User: The target is a head-tail adaptor protein from Macrococcus, possibly just one domain of it, and the binder is a nanobody.

Target sequence: MKNQQLLNRLKFNASLEKLIDTIDENDRPVKDYVQQRLLKYGVLGVTTSDKEYGAQVGHDLTHKIECRIDFNIIDHESEYRIVIRNQRFAIARIYVDYPEKRMELTLYADNPKAIN

Starting nanobody: QVQLVESGGGLVQPGGSLRLSCAASRSIAGIYEVGWYRQAPGKERESVASHYINGRTDYADSVKGRFTISRDNAKNTVYLQMNSLKPEDTAVYYCTTYNLESGEDSWGQGTQVTVSS

Predicted starting complex, target first:
Amino acid sequence: MKNQQLLNRLKFNASLEKLIDTIDENDRPVKDYVQQRLLKYGVLGVTTSDKEYGAQVGHDLTHKIECRIDFNIIDHESEYRIVIRNQRFAIARIYVDYPEKRMELTLYADNPKAIN
Amino acid sequence: QVQLVESGGGLVQPGGSLRLSCAASRSIAGIYEVGWYRQAPGKERESVASHYINGRTDYADSVKGRFTISRDNAKNTVYLQMNSLKPEDTAVYYCTTYNLESGEDSWGQGTQVTVSS
């Protein structure tokens, strides 16, 4: 017997990556994103309130997901990114629902290109 | 797969105490979350207490200040100390684990706690 309500909604896998210290080909210290695990998630809708918050902090919030509480992510929010279908997302906001053992991650595109 | 066996349930009068134990079939030292759920007849199962690998704990509002979860990694055992028991605490109590990397949980078969005068 197990708690299936949240786990049944977490139908998709993303790559959870963390920015860690490493070295490049020339033995110089650099930071790079390294996959830590698969993140099982469910899809939620982005609300008008989410968009308003994003605008206030300078981001277009395009995705919101739910997952099991992970204190590594909560405590180190700025060090993680989420990769969904080969697109990279940064975390703009975390909401935690402790009774339901779930959290919501509101995401914006972690822009990949040289322009900015 | 972790096998979990609860013990320590029973009949107790209101205001009494019980200590539940949960023996795990293998090491719980690396397990992200261990916890206790309960289910009363005709009600949905609810989380009672959780103990996370980083030492953090969380409790249902209805048991805060009365129940204490702990884990003993050396003994592969999870405990629930239940004080000031009330009739509404009557339920089957389940020991659980959750593995963050696999996304899978494990459940014991449960132990009955009955609080009645």
């Amino acid at each position: 017997m197990k708690n299936q309500q949240l786990l049944n909604r977490l139908k998709f896998n993303a790559s959870l990556e963390k920015l860690i210290d490493t070295i490049d080909e020339n033995d110089r210290p650099v930071k790079d994103y390294v996959q830590q695990r698969l993140l099982k998630y469910g899809v939620l809708g982005v609300t008008t309130s989410d968009k308003e918050y994003g605008a206030q902090v300078g981001h277009d919030l395009t995705h919101k997901i739910e997952c099991r509480i992970d204190f590594n992510i909560i405590d180190h929010e700025s060090e993680y990114r989420i990769v969904i279908r080969n697109q990279r997302f940064a975390i703009a906001r975390i909401y935690v629902d402790y009774p339901e053992k779930r959290m919501e991650l509101t995401l914006y595109a972690d822009n990949p290109k040289a322009i900015n | 797969q972790v096998q979990l066996v609860e013990s320590g349930g029973g009949l107790v009068q209101p205001g009494g105490s019980l200590r539940l134990s949960c023996a795990a079939s293998r090491s719980i030292a690396g397990i992200y979350e261990v916890g206790w759920y309960r289910q009363a007849p005709g009600k949905e199962r609810e989380s009672v207490a959780s103990h996370y690998i980083n030492g953090r704990t969380d409790y249902a509002d209805s048991v805060k200040g009365r129940f204490t979860i702990s884990r003993d990694n050396a003994k592969n055992t999870v405990y629930l100390q239940m004080n000031s028991l009330k009739p509404e605490d009557t339920a089957v109590y389940y020991c659980t684990t959750y593995n963050l990397e696999s996304g899978e949980d494990s459940w014991g078969q449960g132990t009955q706690v009955t609080v009645s005068s």

What does the site look like?

Reply: It spans the target's loop residues Met1, Lys2 and Ile69 to Asn72, strand residues Arg37, Leu38, Lys40, Arg68 and Lys101, and helical Tyr98, mixing positive charges with hydrophobic side chains. Numbering runs sequentially along each chain, without an antibody scheme. Every structure and outcome here is predicted, and none is measured.

User: Which way does binding move with R56Q, in the binder's CDR2?

Reply: Sharply downward, in the prediction. Arg56 lies against the target's Phe71 and hydrogen-bonds to the target's Tyr98. Glutamine keeps only the Phe71 contact, perhaps because it is too short to serve both rings.

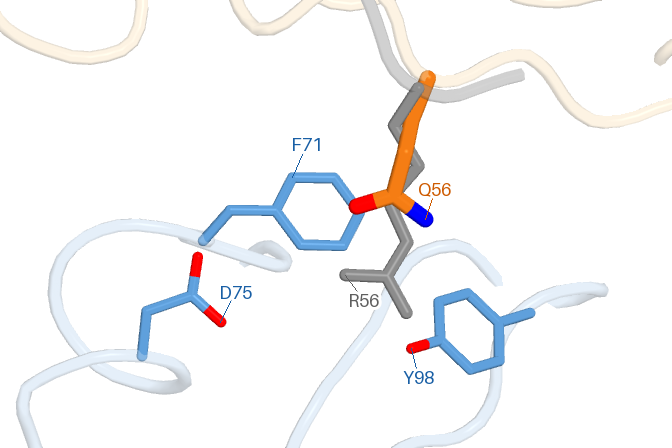
R56Q beside target Phe71 and Tyr98, with the old side chain gray, the new one orange and target residues blue. Throughout, dashed lines are the polar contacts of just the one model drawn; some don't hold up in repeat predictions, and the text doesn't count them.

User: Would Y32E, in CDR1, help or hurt?

Reply: It is predicted to hurt. Tyr32 hydrogen-bonds to the target backbone at Ile69 and Phe71. Glutamate retains the Phe71 bond but brings a negative charge close to the target's Asp70, a likely source of repulsion.

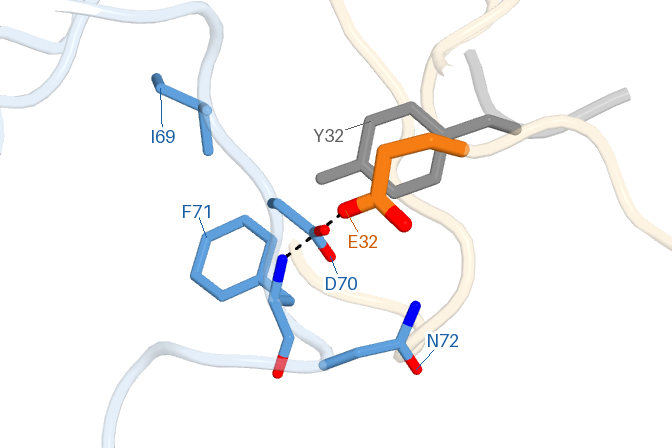
Y32E with target Ile69, Asp70 and Phe71.

User: What is the net effect of Y32F?

Reply: A predicted net loss. Without the hydroxyl, both backbone hydrogen bonds disappear and the ring only grazes the target's Ile69, Asp70 and Phe71. This loop seems to need a polar partner.

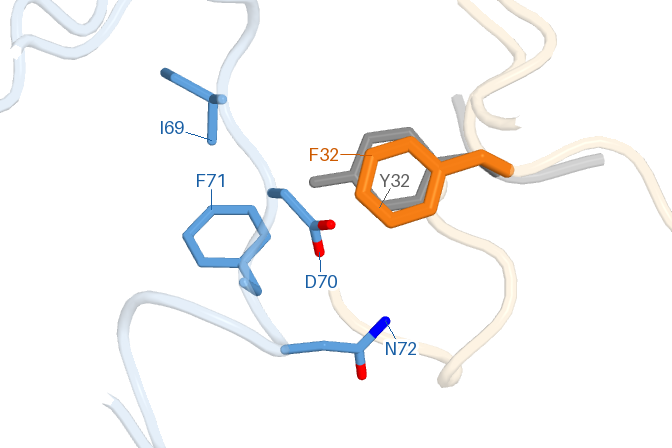
Y32F with target Ile69, Asp70 and Phe71.

User: What follows from Y98D, in the binder's CDR3?

Reply: Modelled binding becomes much weaker. The binder's Tyr98 rests against the target's Arg68, and with aspartate no reliable complex emerges. Losing the ring's packing may be the cause in this setting.

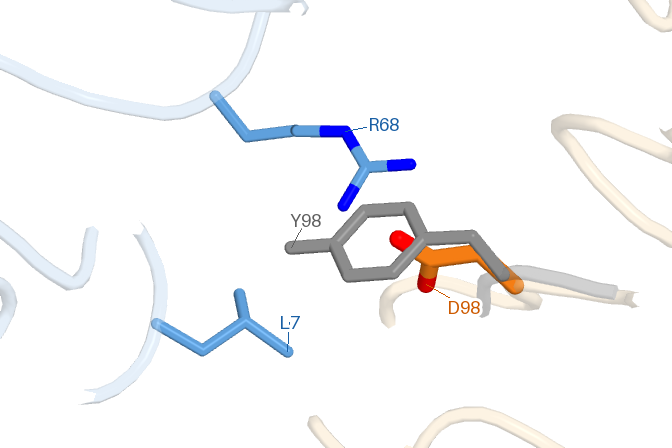
Y98D laid onto the earlier design's pose, with target Leu7 and Arg68.

User: In which direction does E33R, in CDR1, take binding?

Reply: Steeply downward, by the prediction. Glu33 forms salt bridges with the target's Arg68 and Lys101. Arginine would face both with a like charge, which probably explains why the variant finds no convincing placement.

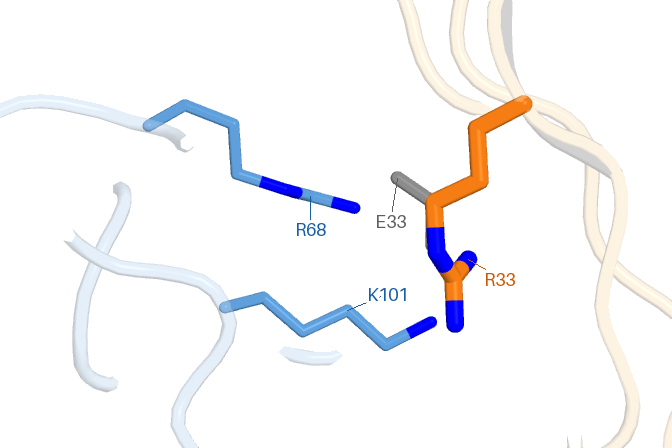
E33R laid onto the earlier design's pose, with target Arg68 and Lys101.

User: Does Y52Q, in CDR2, help or hurt?

Reply: It is expected to hurt badly. Tyr52 sits against the target's Phe71, and the glutamine variant has no dependable bound arrangement. A flexible amide is presumably a poor substitute for ring-to-ring contact.

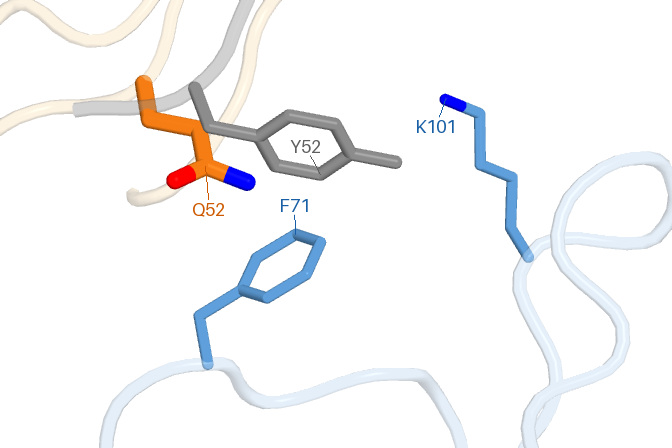
Y52Q with target Phe71 and Lys101.

User: How does L100F, in CDR3, come out on balance?

Reply: As a net loss in predicted binding. Leu100 nestles against the target's Arg37 and Asp70. Phenylalanine touches both and adds Arg68, so the contacts alone don't explain the decline.

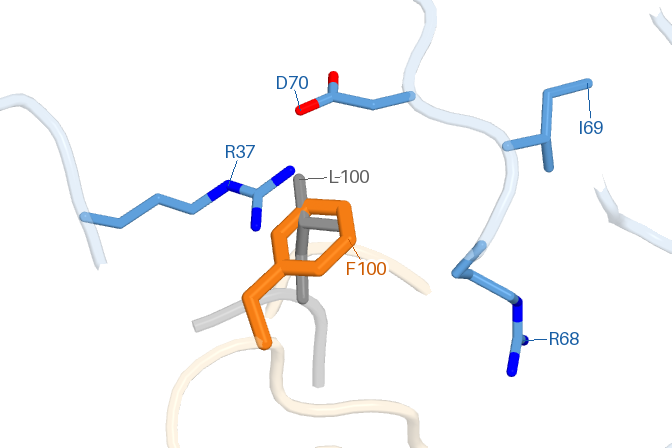
L100F with target Arg37, Arg68 and Asp70.

User: What consequence does Y32H have?

Reply: Predicted binding becomes stronger, and this variant is now the current lead. Histidine gives up tyrosine's bond to the target's Ile69 backbone, keeps the one to Phe71 and settles against Asp70. The binder's Tyr52 also gains contact with Ile69, and its Asn54 with Phe71. Histidine may fit because it can hydrogen-bond, unlike phenylalanine, without glutamate's negative charge.

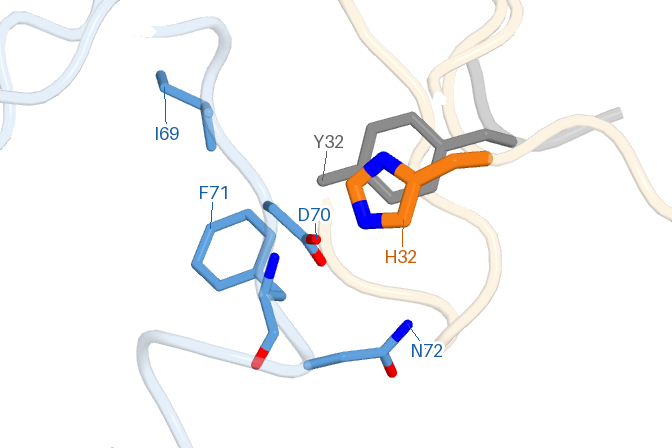
Y32H with target Ile69, Asp70 and Phe71.

User: With His32 in place, which way does Y52R move binding?

Reply: Far downward, as computed. Tyr52 now covers the target's Ile69 and Phe71, and arginine yields no trustworthy complex. As with glutamine, a flexible polar side chain appears ill suited to this hydrophobic patch.

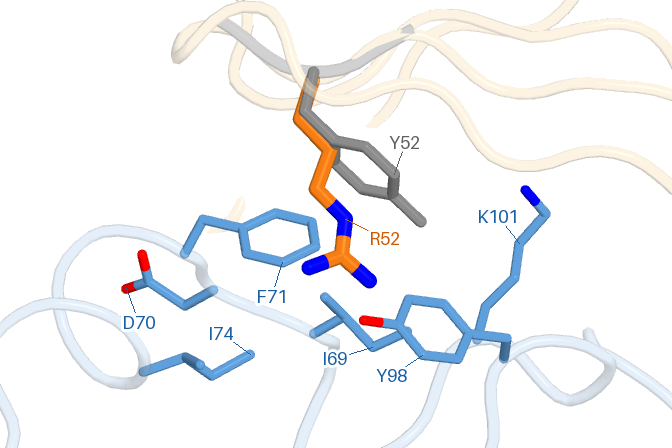
Y52R laid onto the earlier design's pose, with target Ile69, Phe71 and Lys101.

User: Would Y98D help or hurt the current lead?

Reply: It is predicted to help, and the current lead now carries both Y32H and Y98D. The binder's Tyr98 lies against the target's Leu7 and Arg68, whereas aspartate only brushes Lys2 and Arg68. The binder's Tyr37 and Thr96 pick up contacts with Lys2, including a hydrogen bond from Thr96. Meanwhile, its Glu33 loses the Arg68 salt bridge and Tyr37 leaves the target's Asn3 and Lys101.

A small acidic residue may give Lys2 room and a favorable environment. Since the same change does poorly alongside Tyr32, its effect depends on the background, for reasons the contacts leave unclear.

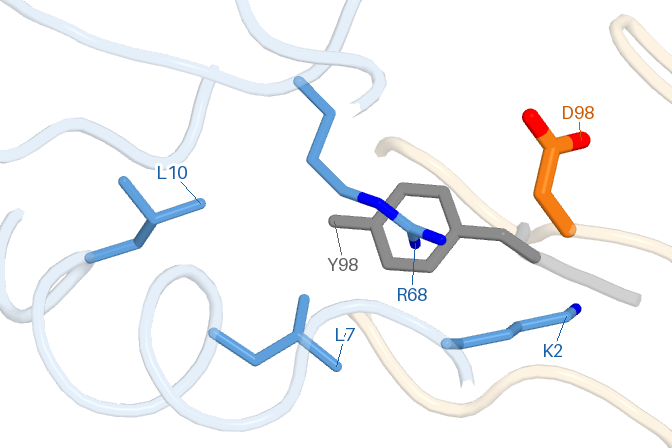
Y98D with target Lys2, Leu7 and Arg68.

User: What is the net effect of L100N on that design?

Reply: A large predicted loss. Asparagine trades leucine's packing on the target's Arg37, Arg68 and Asp70 for hydrogen bonds with Arg37 and the Ile69 backbone. The binder's Glu101 also loses its bond to the target's Leu38 backbone. Taken with L100F, this suggests that both leucine's nonpolar character and its shape matter.

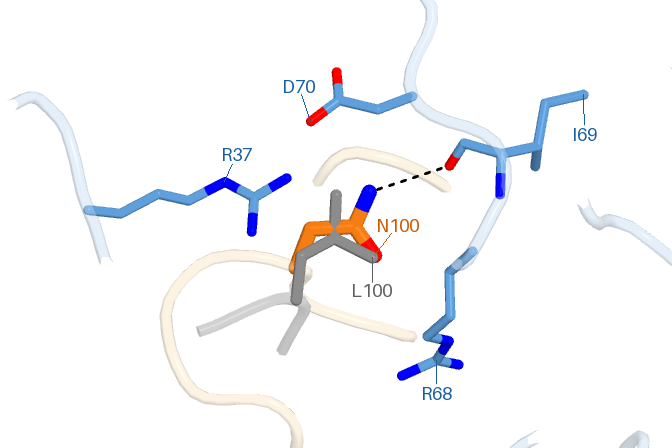
L100N with target Arg37, Arg68, Ile69 and Asp70.

User: What does R56S do to binding?

Reply: It becomes much weaker in the model. Arg56 stretches along the target's Phe71 and Tyr98, while the serine variant has no reliable placement. Serine is probably too small to cover those rings.

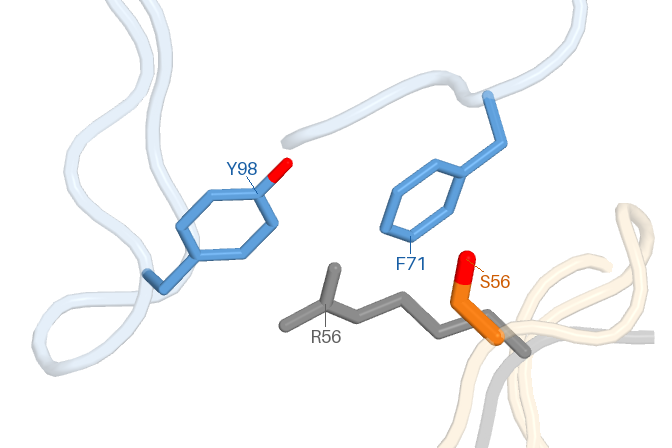
R56S with target Phe71 and Tyr98.

User: Does D98F move binding up or down?

Reply: The prediction is well down. Where Asp98 makes only glancing contact, phenylalanine presses against the target's Leu7 and Arg68, and the binder shifts. Its Glu33 regains the Arg68 salt bridge, but its His32 loses contact with Ile69, and Tyr37 with Met1 and Lys2. The ring may disrupt the arrangement around the target's N-terminus.

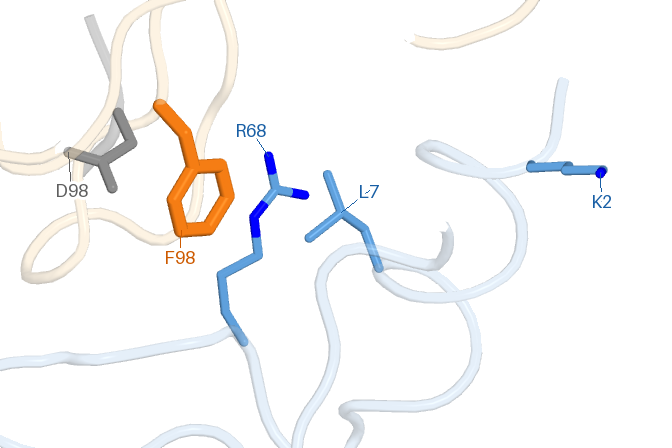
D98F with target Lys2, Leu7 and Arg68.

User: Would R56E help or hurt?

Reply: It is expected to hurt greatly. No credible complex appears once glutamate replaces the arginine lying on the target's Phe71 and Tyr98. Glutamine and serine also do poorly, so the loss of arginine's reach and cation-aromatic attraction is a likelier reason than negative charge alone.

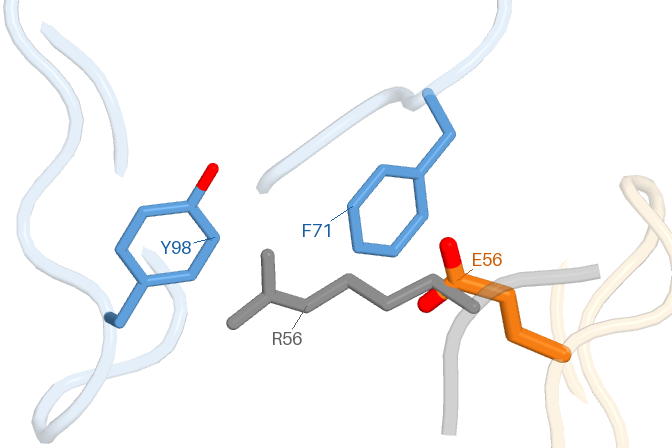
R56E with target Phe71 and Tyr98.

User: What is the net result of D105E, in CDR3?

Reply: A heavy loss in computed binding. Asp105 forms salt bridges with the target's Lys2 and Arg68, and the glutamate variant cannot be placed with confidence. The charge is the same, so the extra methylene presumably spoils the geometry.

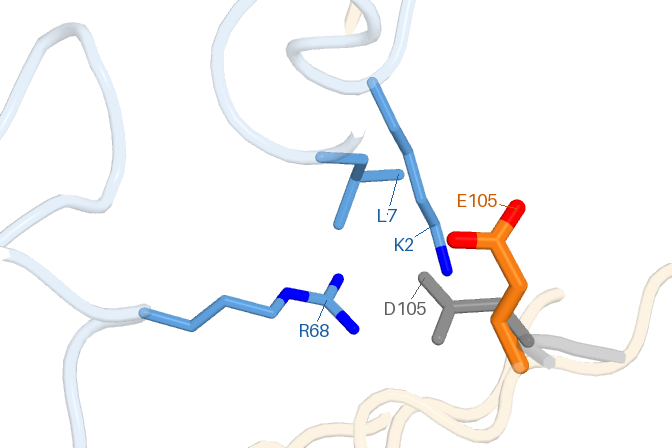
D105E laid onto the earlier design's pose, with target Lys2 and Arg68.

User: What consequence does E33K have?

Reply: Predicted binding becomes far weaker. Glu33 pairs with the target's Lys101, and lysine leaves no dependable complex. As with arginine, turning a salt bridge into repulsion is the probable cause.

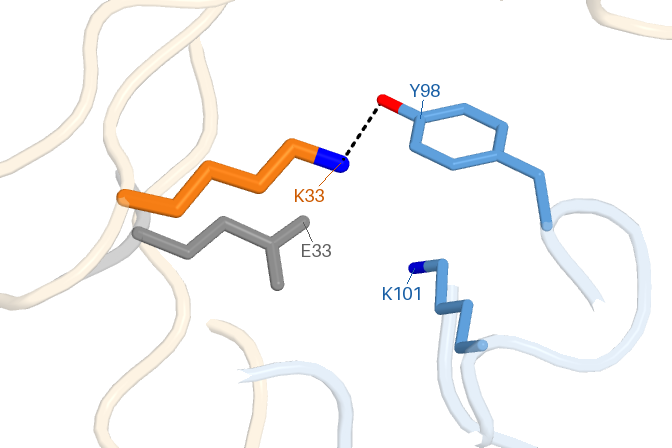
E33K with target Tyr98 and Lys101.

User: Which design is best overall?

Reply: The one carrying Y32H and Y98D. Its predicted binding is far better than the starting nanobody's, and its interface is modelled with confidence.

Final sequence: QVQLVESGGGLVQPGGSLRLSCAASRSIAGIHEVGWYRQAPGKERESVASHYINGRTDYADSVKGRFTISRDNAKNTVYLQMNSLKPEDTAVYYCTTDNLESGEDSWGQGTQVTVSS

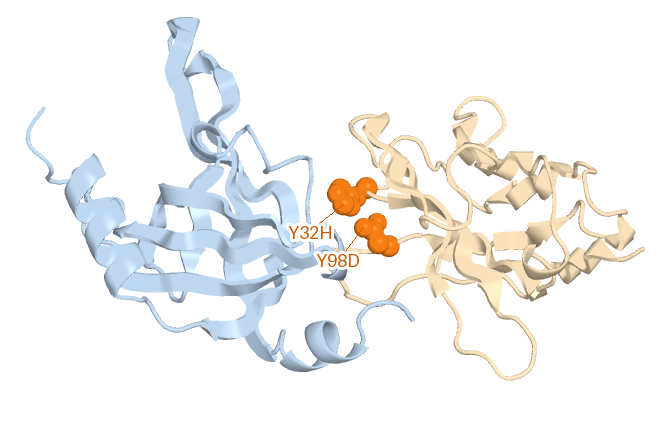
The final complex, with the target pale blue, the binder pale orange and the side chains that differ from the start as orange spheres.

User: What does this target want from a binder?

Reply: The predictions favor well-placed acidic side chains facing its positive charges: the binder's Glu33 for Lys101, and the short Asp105 for Lys2 and Arg68. Around the target's Phe71, they favor an aromatic Tyr52, a long cationic Arg56 and a His32 that hydrogen-bonds to the backbone. The binder's Leu100 supplies moderately sized nonpolar packing against Arg37, Arg68 and Asp70. With His32 present, a small aspartate is preferred at binder position 98, alongside Tyr37 and Thr96 engaging the target's Lys2.

On the binder, the predictions argue against positive charge at 33, glutamate or phenylalanine at 32, flexible polar residues at 52 and shorter side chains at 56. They also disfavor phenylalanine or asparagine at 100, a longer acid at 105, and a ring at 98 once His32 is in place.